The target is a PilT domain protein from the Terrabacteria group. Its binding site combines exposed strands with neighbouring helices and loops.

Target sequence: MVKTKLQAGEIEVVSSELILMETLVLPLRNSNSILINAYEQLLISSEMRLIPISQSILQQAANIRATTNIKTPDAIHVATALSDRCNQFITNDRGFRNITGLPVIILSEILVS

The starting design is a 76-residue minibinder with three helices and one strand, which pairs with the target's backbone on both sides.

Starting sequence: MSASYYALFNATLFAYFLGGNMTFFVKPKEEEKEKEDYEEIYEELGDFIFRKYPKISEEEAERNFQKVLKAIEENQ

All structures and binding effects here are computed rather than measured, so they may be mistaken. Each step modifies the working design, the best so far, and its swaps are kept only if they improve on it.

## Step 1: Tyr6 and Phe9

The binder's first helix takes glycine in place of Tyr6 and proline in place of Phe9, both of which touch target Met1. Predicted binding is far weaker. No reliable complex emerges, plausibly because glycine and proline both tend to destabilize helices.

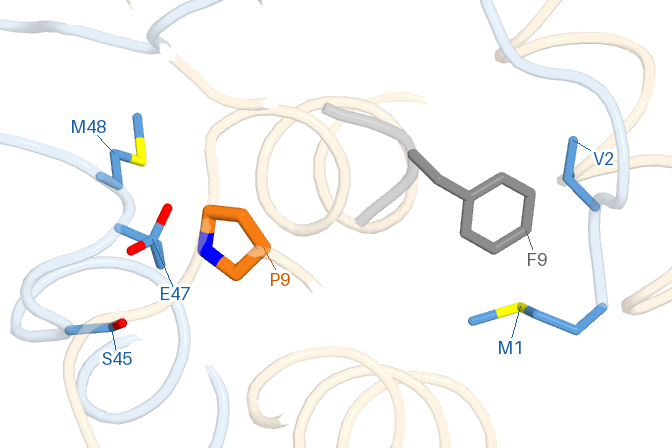
Proline (orange) in place of Phe9 (gray), overlaid on the earlier pose, with target residues including Met1, Val2 and Glu47 in blue. These views use one predicted model apiece and draw its polar contacts as dashes; the text goes by what most predictions agree on, which may be fewer bonds.

## Step 2: Phe14 and Gln66

Valine goes in place of Phe14, which lies against target Ala38, Tyr39 and Leu42, and lysine in place of Gln66, which hydrogen-bonds to target Thr4. The variant scores below the working design. Valine no longer reaches Ala38 and lysine finds no lasting partner, so either loss could be responsible.

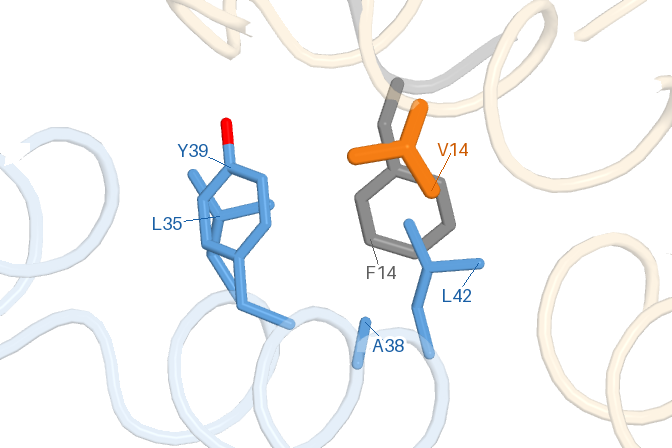
Valine in place of Phe14, beside target Leu35, Ala38, Tyr39 and Leu42.

## Step 3: Thr23 and Ala71

The binder gets tyrosine in place of both Thr23 and Ala71. The threonine sits among target His77, Phe89 and Phe96 and hydrogen-bonds to Thr91, while the alanine touches target Ile105. Predicted binding is reduced. The binder's placement is uncertain, so contacts cannot explain why.

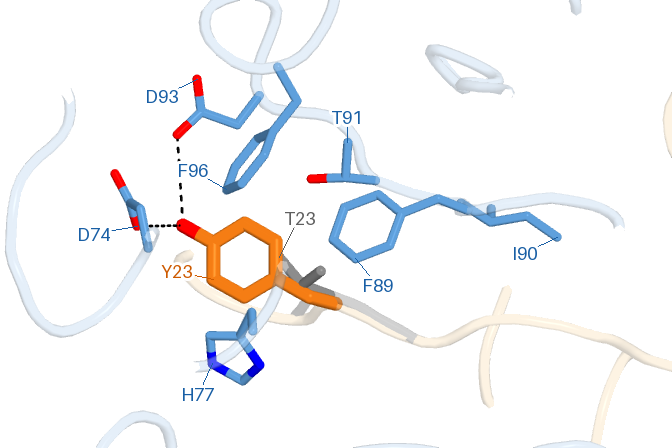
Tyrosine in place of binder Thr23, among target His77, Phe89, Thr91 and Phe96.

## Step 4: Gly20 and Met22

A binder loop takes alanine in place of Gly20, whose backbone hydrogen-bonds to target Tyr39, and leucine in place of Met22, which touches target Ile19 and Leu42 and bonds through its backbone to Thr91 and Asn92. This version is predicted to bind more weakly. Alanine touches Tyr39 and leucine meets target Ile19 and Thr23, but those hydrogen bonds disappear, suggesting a shifted loop.

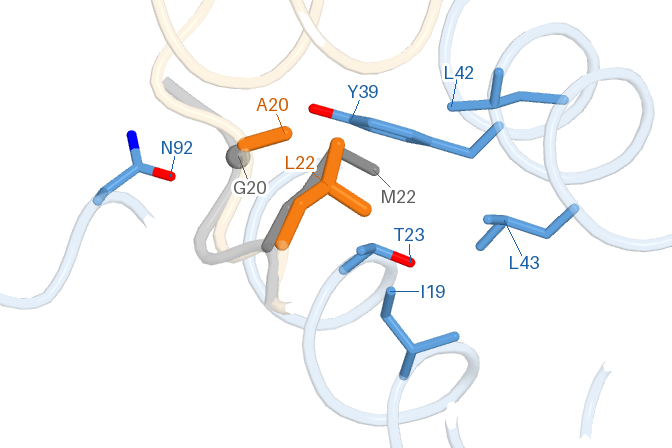
Leucine in place of Met22 and alanine in place of Gly20, near target Ile19, Tyr39 and Asn92.

## Step 5: Leu8 and Ile49

This step puts arginine in place of Leu8, which rests on target Ile11 and Val13, and valine in place of Ile49, which only grazes target Ala38. It scores far below the working design and yields no dependable pose. A charge on that hydrophobic patch is the likelier cause, though neither swap is tested alone.

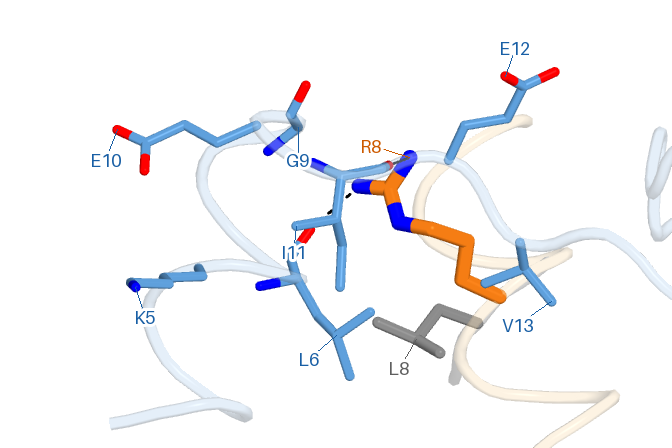
Arginine in place of Leu8, near target Leu6, Ile11 and Val13.

## Step 6: Leu8 and Tyr16

Valine goes in place of Leu8 over the same patch, and asparagine in place of Tyr16, which contacts target Leu111 and hydrogen-bonds to its backbone. Predicted binding is weaker, and the complex is poorly defined. Both replacements are smaller and less suited to a helix, so packing or folding may suffer.

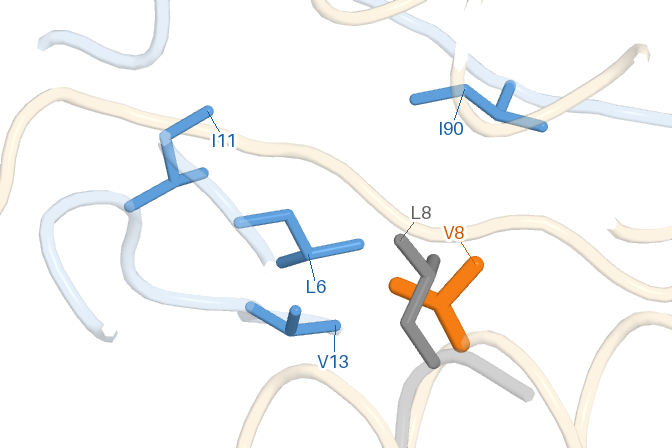
Valine in place of Leu8, beside target Leu6, Ile11, Val13 and Ile90.

## Step 7: Ala3 and Tyr42

The swaps are asparagine in place of Ala3 and phenylalanine in place of Tyr42. Both original residues touch target Glu47, and the tyrosine also hydrogen-bonds to the backbone of target Leu42. Predicted binding is essentially unchanged, and neither swap is kept. Asparagine still meets Glu47, and phenylalanine lies against target Ser46 and Glu47, suggesting that the hydroxyl is dispensable.

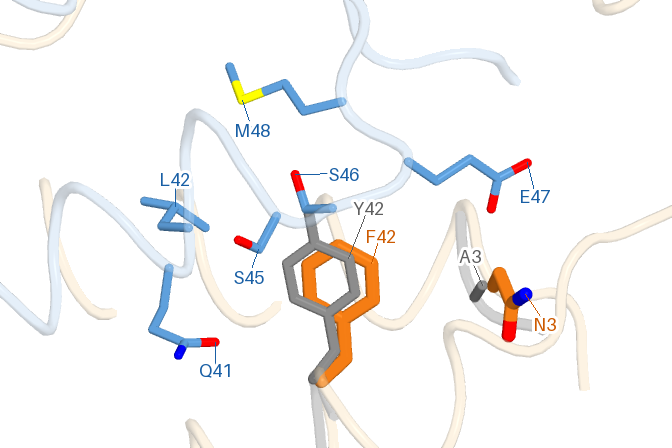
Phenylalanine in place of Tyr42 and asparagine in place of Ala3, near target Leu42, Ser46 and Glu47.

## Step 8: Glu34 and Glu43

Alanine goes in place of Glu34, which brushes target Glu47, and aspartate in place of Glu43, which has no lasting target contact. Predicted binding is greatly reduced, with no trustworthy pose. Such sparse original contacts do not explain the drop.

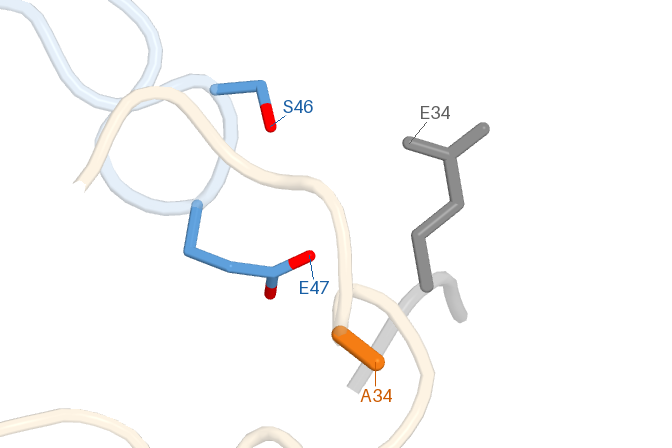
Alanine in place of Glu34, overlaid on the earlier pose beside target Ser46 and Glu47.

## Step 9: Lys29 and Asn64

The binder takes arginine in place of Lys29, which pairs its backbone with target Glu10 and forms a salt bridge with Glu47, and glutamine in place of Asn64, which touches target Leu111. The variant is predicted to bind far more tightly and becomes the working design.

Arginine keeps both interactions and adds a hydrogen bond to the backbone of target Gly9. Glutamine touches target Val112 and bonds to its backbone. Longer polar side chains may reach these loop backbones more easily, but the credit cannot be divided between them.

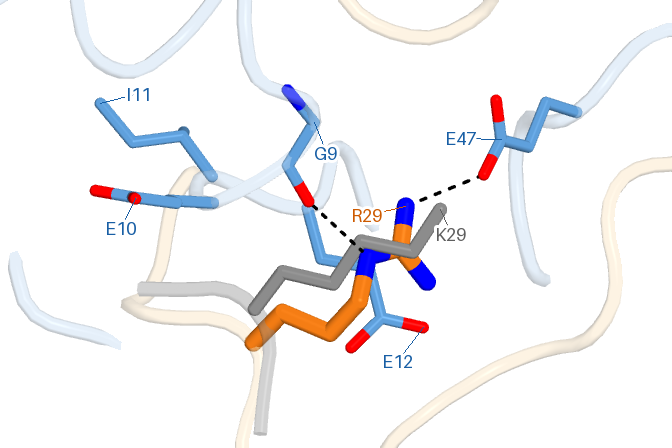
Arginine in place of Lys29, near target Gly9, Glu10 and Glu47.

## Step 10: Tyr6 and Ala7

Glutamine goes in place of Tyr6, now without a stable target contact, and leucine in place of Ala7, which touches target Val13. Predicted binding is stronger, and both swaps join the working design. Glutamine stays out of the interface, while leucine spans target Val13, Glu47 and Met48. Fuller hydrophobic packing is a plausible reason, although leucine is not tested alone.

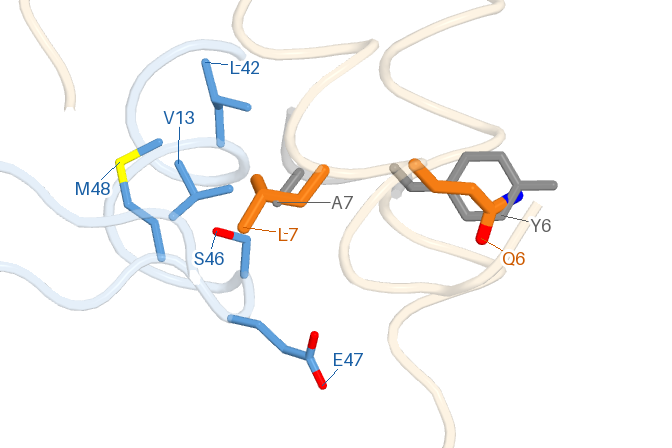
Leucine in place of Ala7 and glutamine in place of Tyr6, with target Val13, Glu47 and Met48.

## Step 11: Met22 and Tyr53

This step puts leucine in place of Met22, now against target Ile19, Thr23 and Leu42, and valine in place of Tyr53, which has no regular target partner. It scores far below the working design. Valine makes no lasting contact either, and leucine again loses Leu42 and the backbone bonds to target Thr91 and Asn92. The repeat suggests that flexible methionine fits here better than branched leucine, though each test includes another swap.

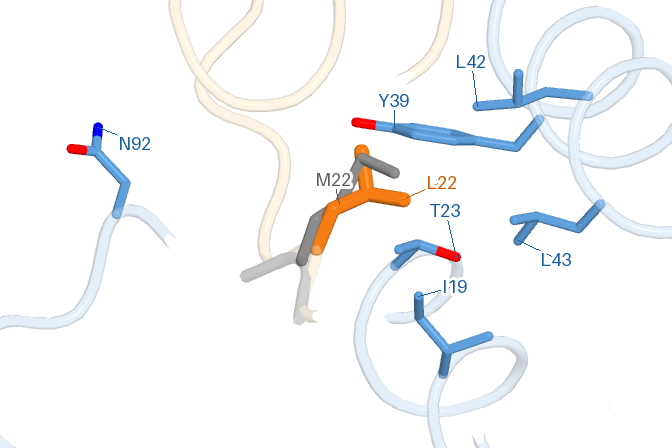
Leucine in place of Met22, among target Ile19, Thr23, Leu42 and Asn92.

## Step 12: Thr23 and Ala71

Tyrosine again goes in place of both binder Thr23, still among target His77, Phe89, Thr91 and Phe96, and binder Ala71, still on target Ile105. The variant scores about level with the working design and is not kept. Tyr23 trades the hydrogen bond to target Thr91 for one to Asp93, and Tyr71 also reaches target Gln88. Losses elsewhere may offset these gains, and the contrast with step 3 suggests that the surrounding sequence matters.

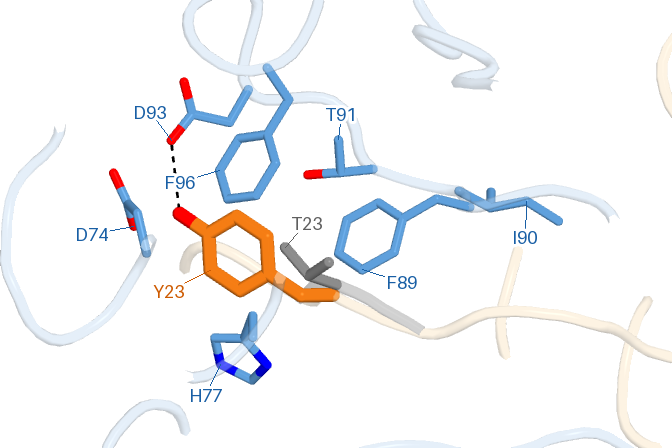
Tyrosine in place of binder Thr23, with target His77, Phe89, Asp93 and Phe96.

## Step 13: Tyr38 and Phe48

The binder's second helix takes isoleucine in place of Tyr38, which covers target Ser45, Ser46 and Glu47, and asparagine in place of Phe48, which covers target Ile34, Leu35 and Ala38. Predicted binding is much weaker. Isoleucine loses Ser45, and asparagine holds none of the phenylalanine's contacts. Uncovering that hydrophobic helix face probably contributes.

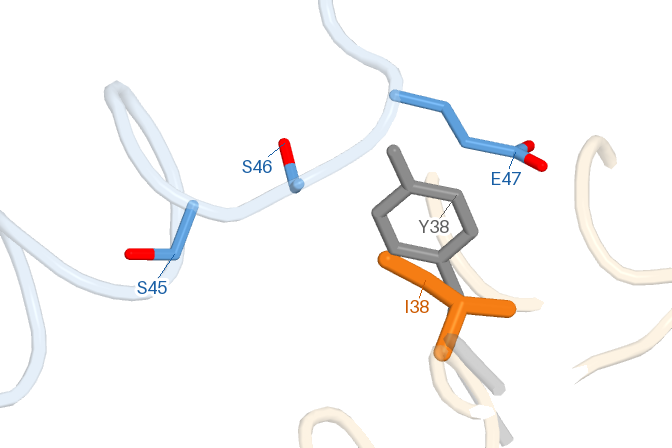
Isoleucine in place of Tyr38, beside target Ser45, Ser46 and Glu47.

## Step 14: Ala15 and Ala71

Proline goes in place of Ala15, whose backbone hydrogen-bonds to target Asn92, and isoleucine in place of Ala71, next to target Ile105. The result is predicted to bind more weakly. Isoleucine adds contact with target Ile110, but proline only skims target Tyr39 and Asn92. Binder Ser4 and Tyr5 also lose contacts, so proline may be distorting the first helix.

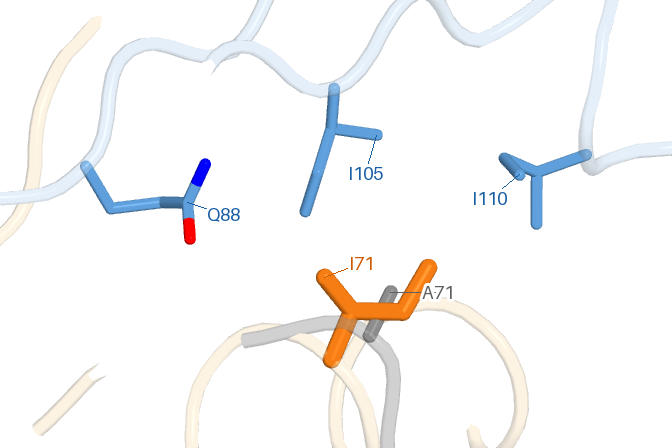
Isoleucine in place of Ala71, near target Gln88, Ile105 and Ile110.

## Step 15: Leu7 and Tyr42

The swaps are histidine in place of Leu7, which touches target Val13, Glu47 and Met48, and serine in place of Tyr42, which now meets target Ser46 and bonds to the Glu47 backbone. Predicted binding is sharply reduced. Histidine keeps Val13 and Met48 and hydrogen-bonds to Ser46, while serine falls out of contact. Added polarity at position 7, the missing ring at 42, or both could account for this.

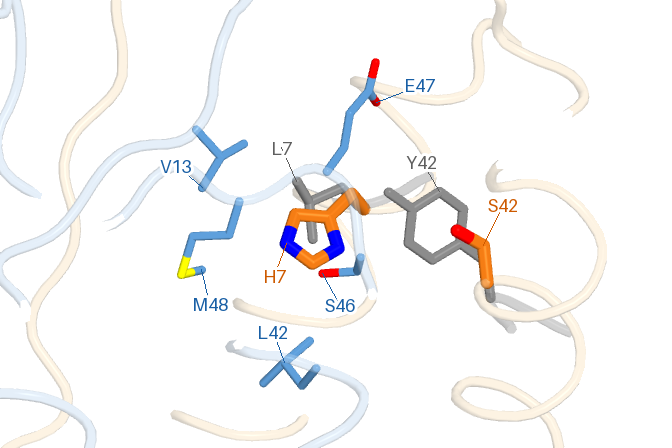
Histidine in place of Leu7 and serine in place of Tyr42, near target Val13, Ser46 and Met48.

## Step 16: Phe24 and Ile72

Tyrosine goes in place of Phe24, which touches target Ile90 and pairs with its backbone, and threonine in place of Ile72, which rests on target Gln88 and Ile90. The variant scores below the working design. Tyrosine preserves its predecessor's contacts, whereas threonine retains only Gln88. Both bring a hydroxyl toward Ile90, which probably prefers nonpolar neighbours.

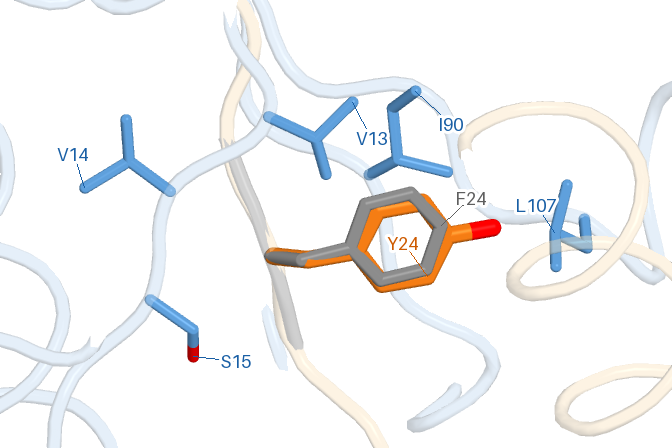
Tyrosine in place of Phe24, near target Val13, Ser15, Ile90 and Leu107.

## Step 17: Ala3 and Tyr16

The binder takes histidine in place of Ala3, which grazes target Glu47, and phenylalanine in place of Tyr16, which lies on target Leu107 and Leu111 and bonds to the latter's backbone. Predicted binding is about the same, so the working design stands. Histidine remains peripheral, and phenylalanine keeps both leucines while adding target Val112 and Ser113, perhaps compensating for the lost hydrogen bond.

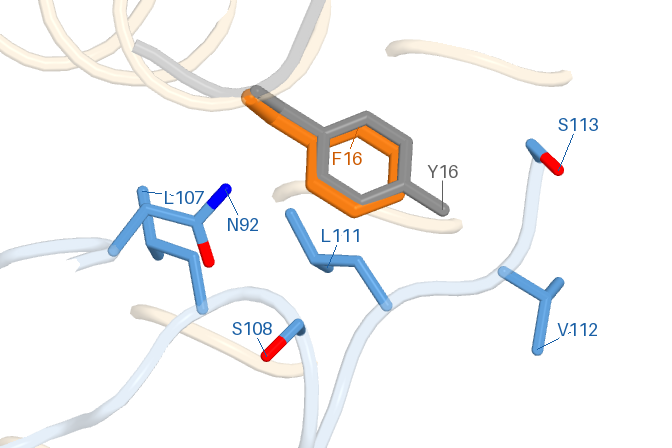
Phenylalanine in place of Tyr16, beside target Leu107, Leu111, Val112 and Ser113.

## Step 18: Met22 and Lys35

Serine goes in place of Met22, which contacts target Ile19, Thr23 and Leu42, and arginine in place of Lys35, which has no persistent target contact. Predicted binding is weaker. Arginine gains no partner, and serine keeps only a backbone bond to target Thr91. It is probably too short and polar for the space methionine fills.

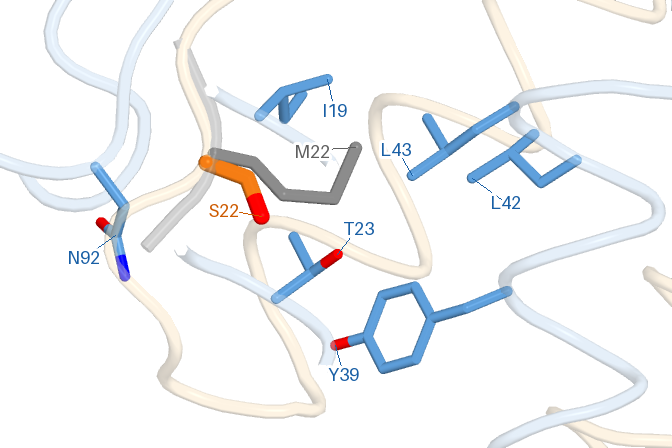
Serine in place of Met22, among target Ile19, Thr23, Leu42 and Asn92.

## The resulting design

The best design comes from step 10 and is predicted to bind far more tightly than the start. It carries glutamine in place of Tyr6, leucine in place of Ala7, arginine in place of Lys29 and glutamine in place of Asn64.

Final sequence: MSASYQLLFNATLFAYFLGGNMTFFVKPREEEKEKEDYEEIYEELGDFIFRKYPKISEEEAERQFQKVLKAIEENQ

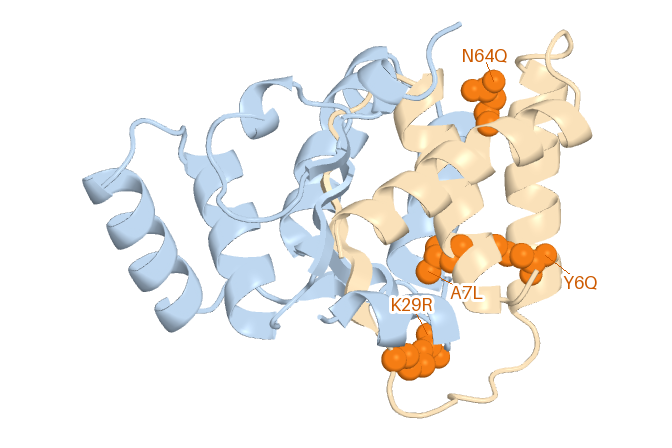
The final complex, with the target pale blue, the binder pale orange and side chains that differ from the start as orange spheres.

## What the predictions favor

The modelled interface centres on binder residues 22 to 29, whose backbone pairs with the target around Glu10 to Val14 and Asn87 to Asn92. Along this stretch, the predictions favor methionine at 22 and phenylalanine at 24, with no gain from tyrosine over threonine at 23. Binder Phe25 nestles against target His77 and Phe89, and binder Lys27 forms a salt bridge with target Asp84, though neither is varied.

On the binder's helices, they favor substantial hydrophobic side chains: leucine at 7 and 8 over target Val13, phenylalanine at 14 and 48 around target Ala38, isoleucine at 72 against target Ile90, and aromatic rings at 16, 38 and 42. The hydroxyls at 16 and 42 appear optional. Arginine at 29 with glutamine at 64 gives the largest predicted gain, although their new hydrogen bonds do not persist in the final model.

Because every swap comes paired with another, these preferences are inferences. They argue against proline in the first helix, shrinking the interface aromatics, and placing charged or polar groups on the target's hydrophobic patches.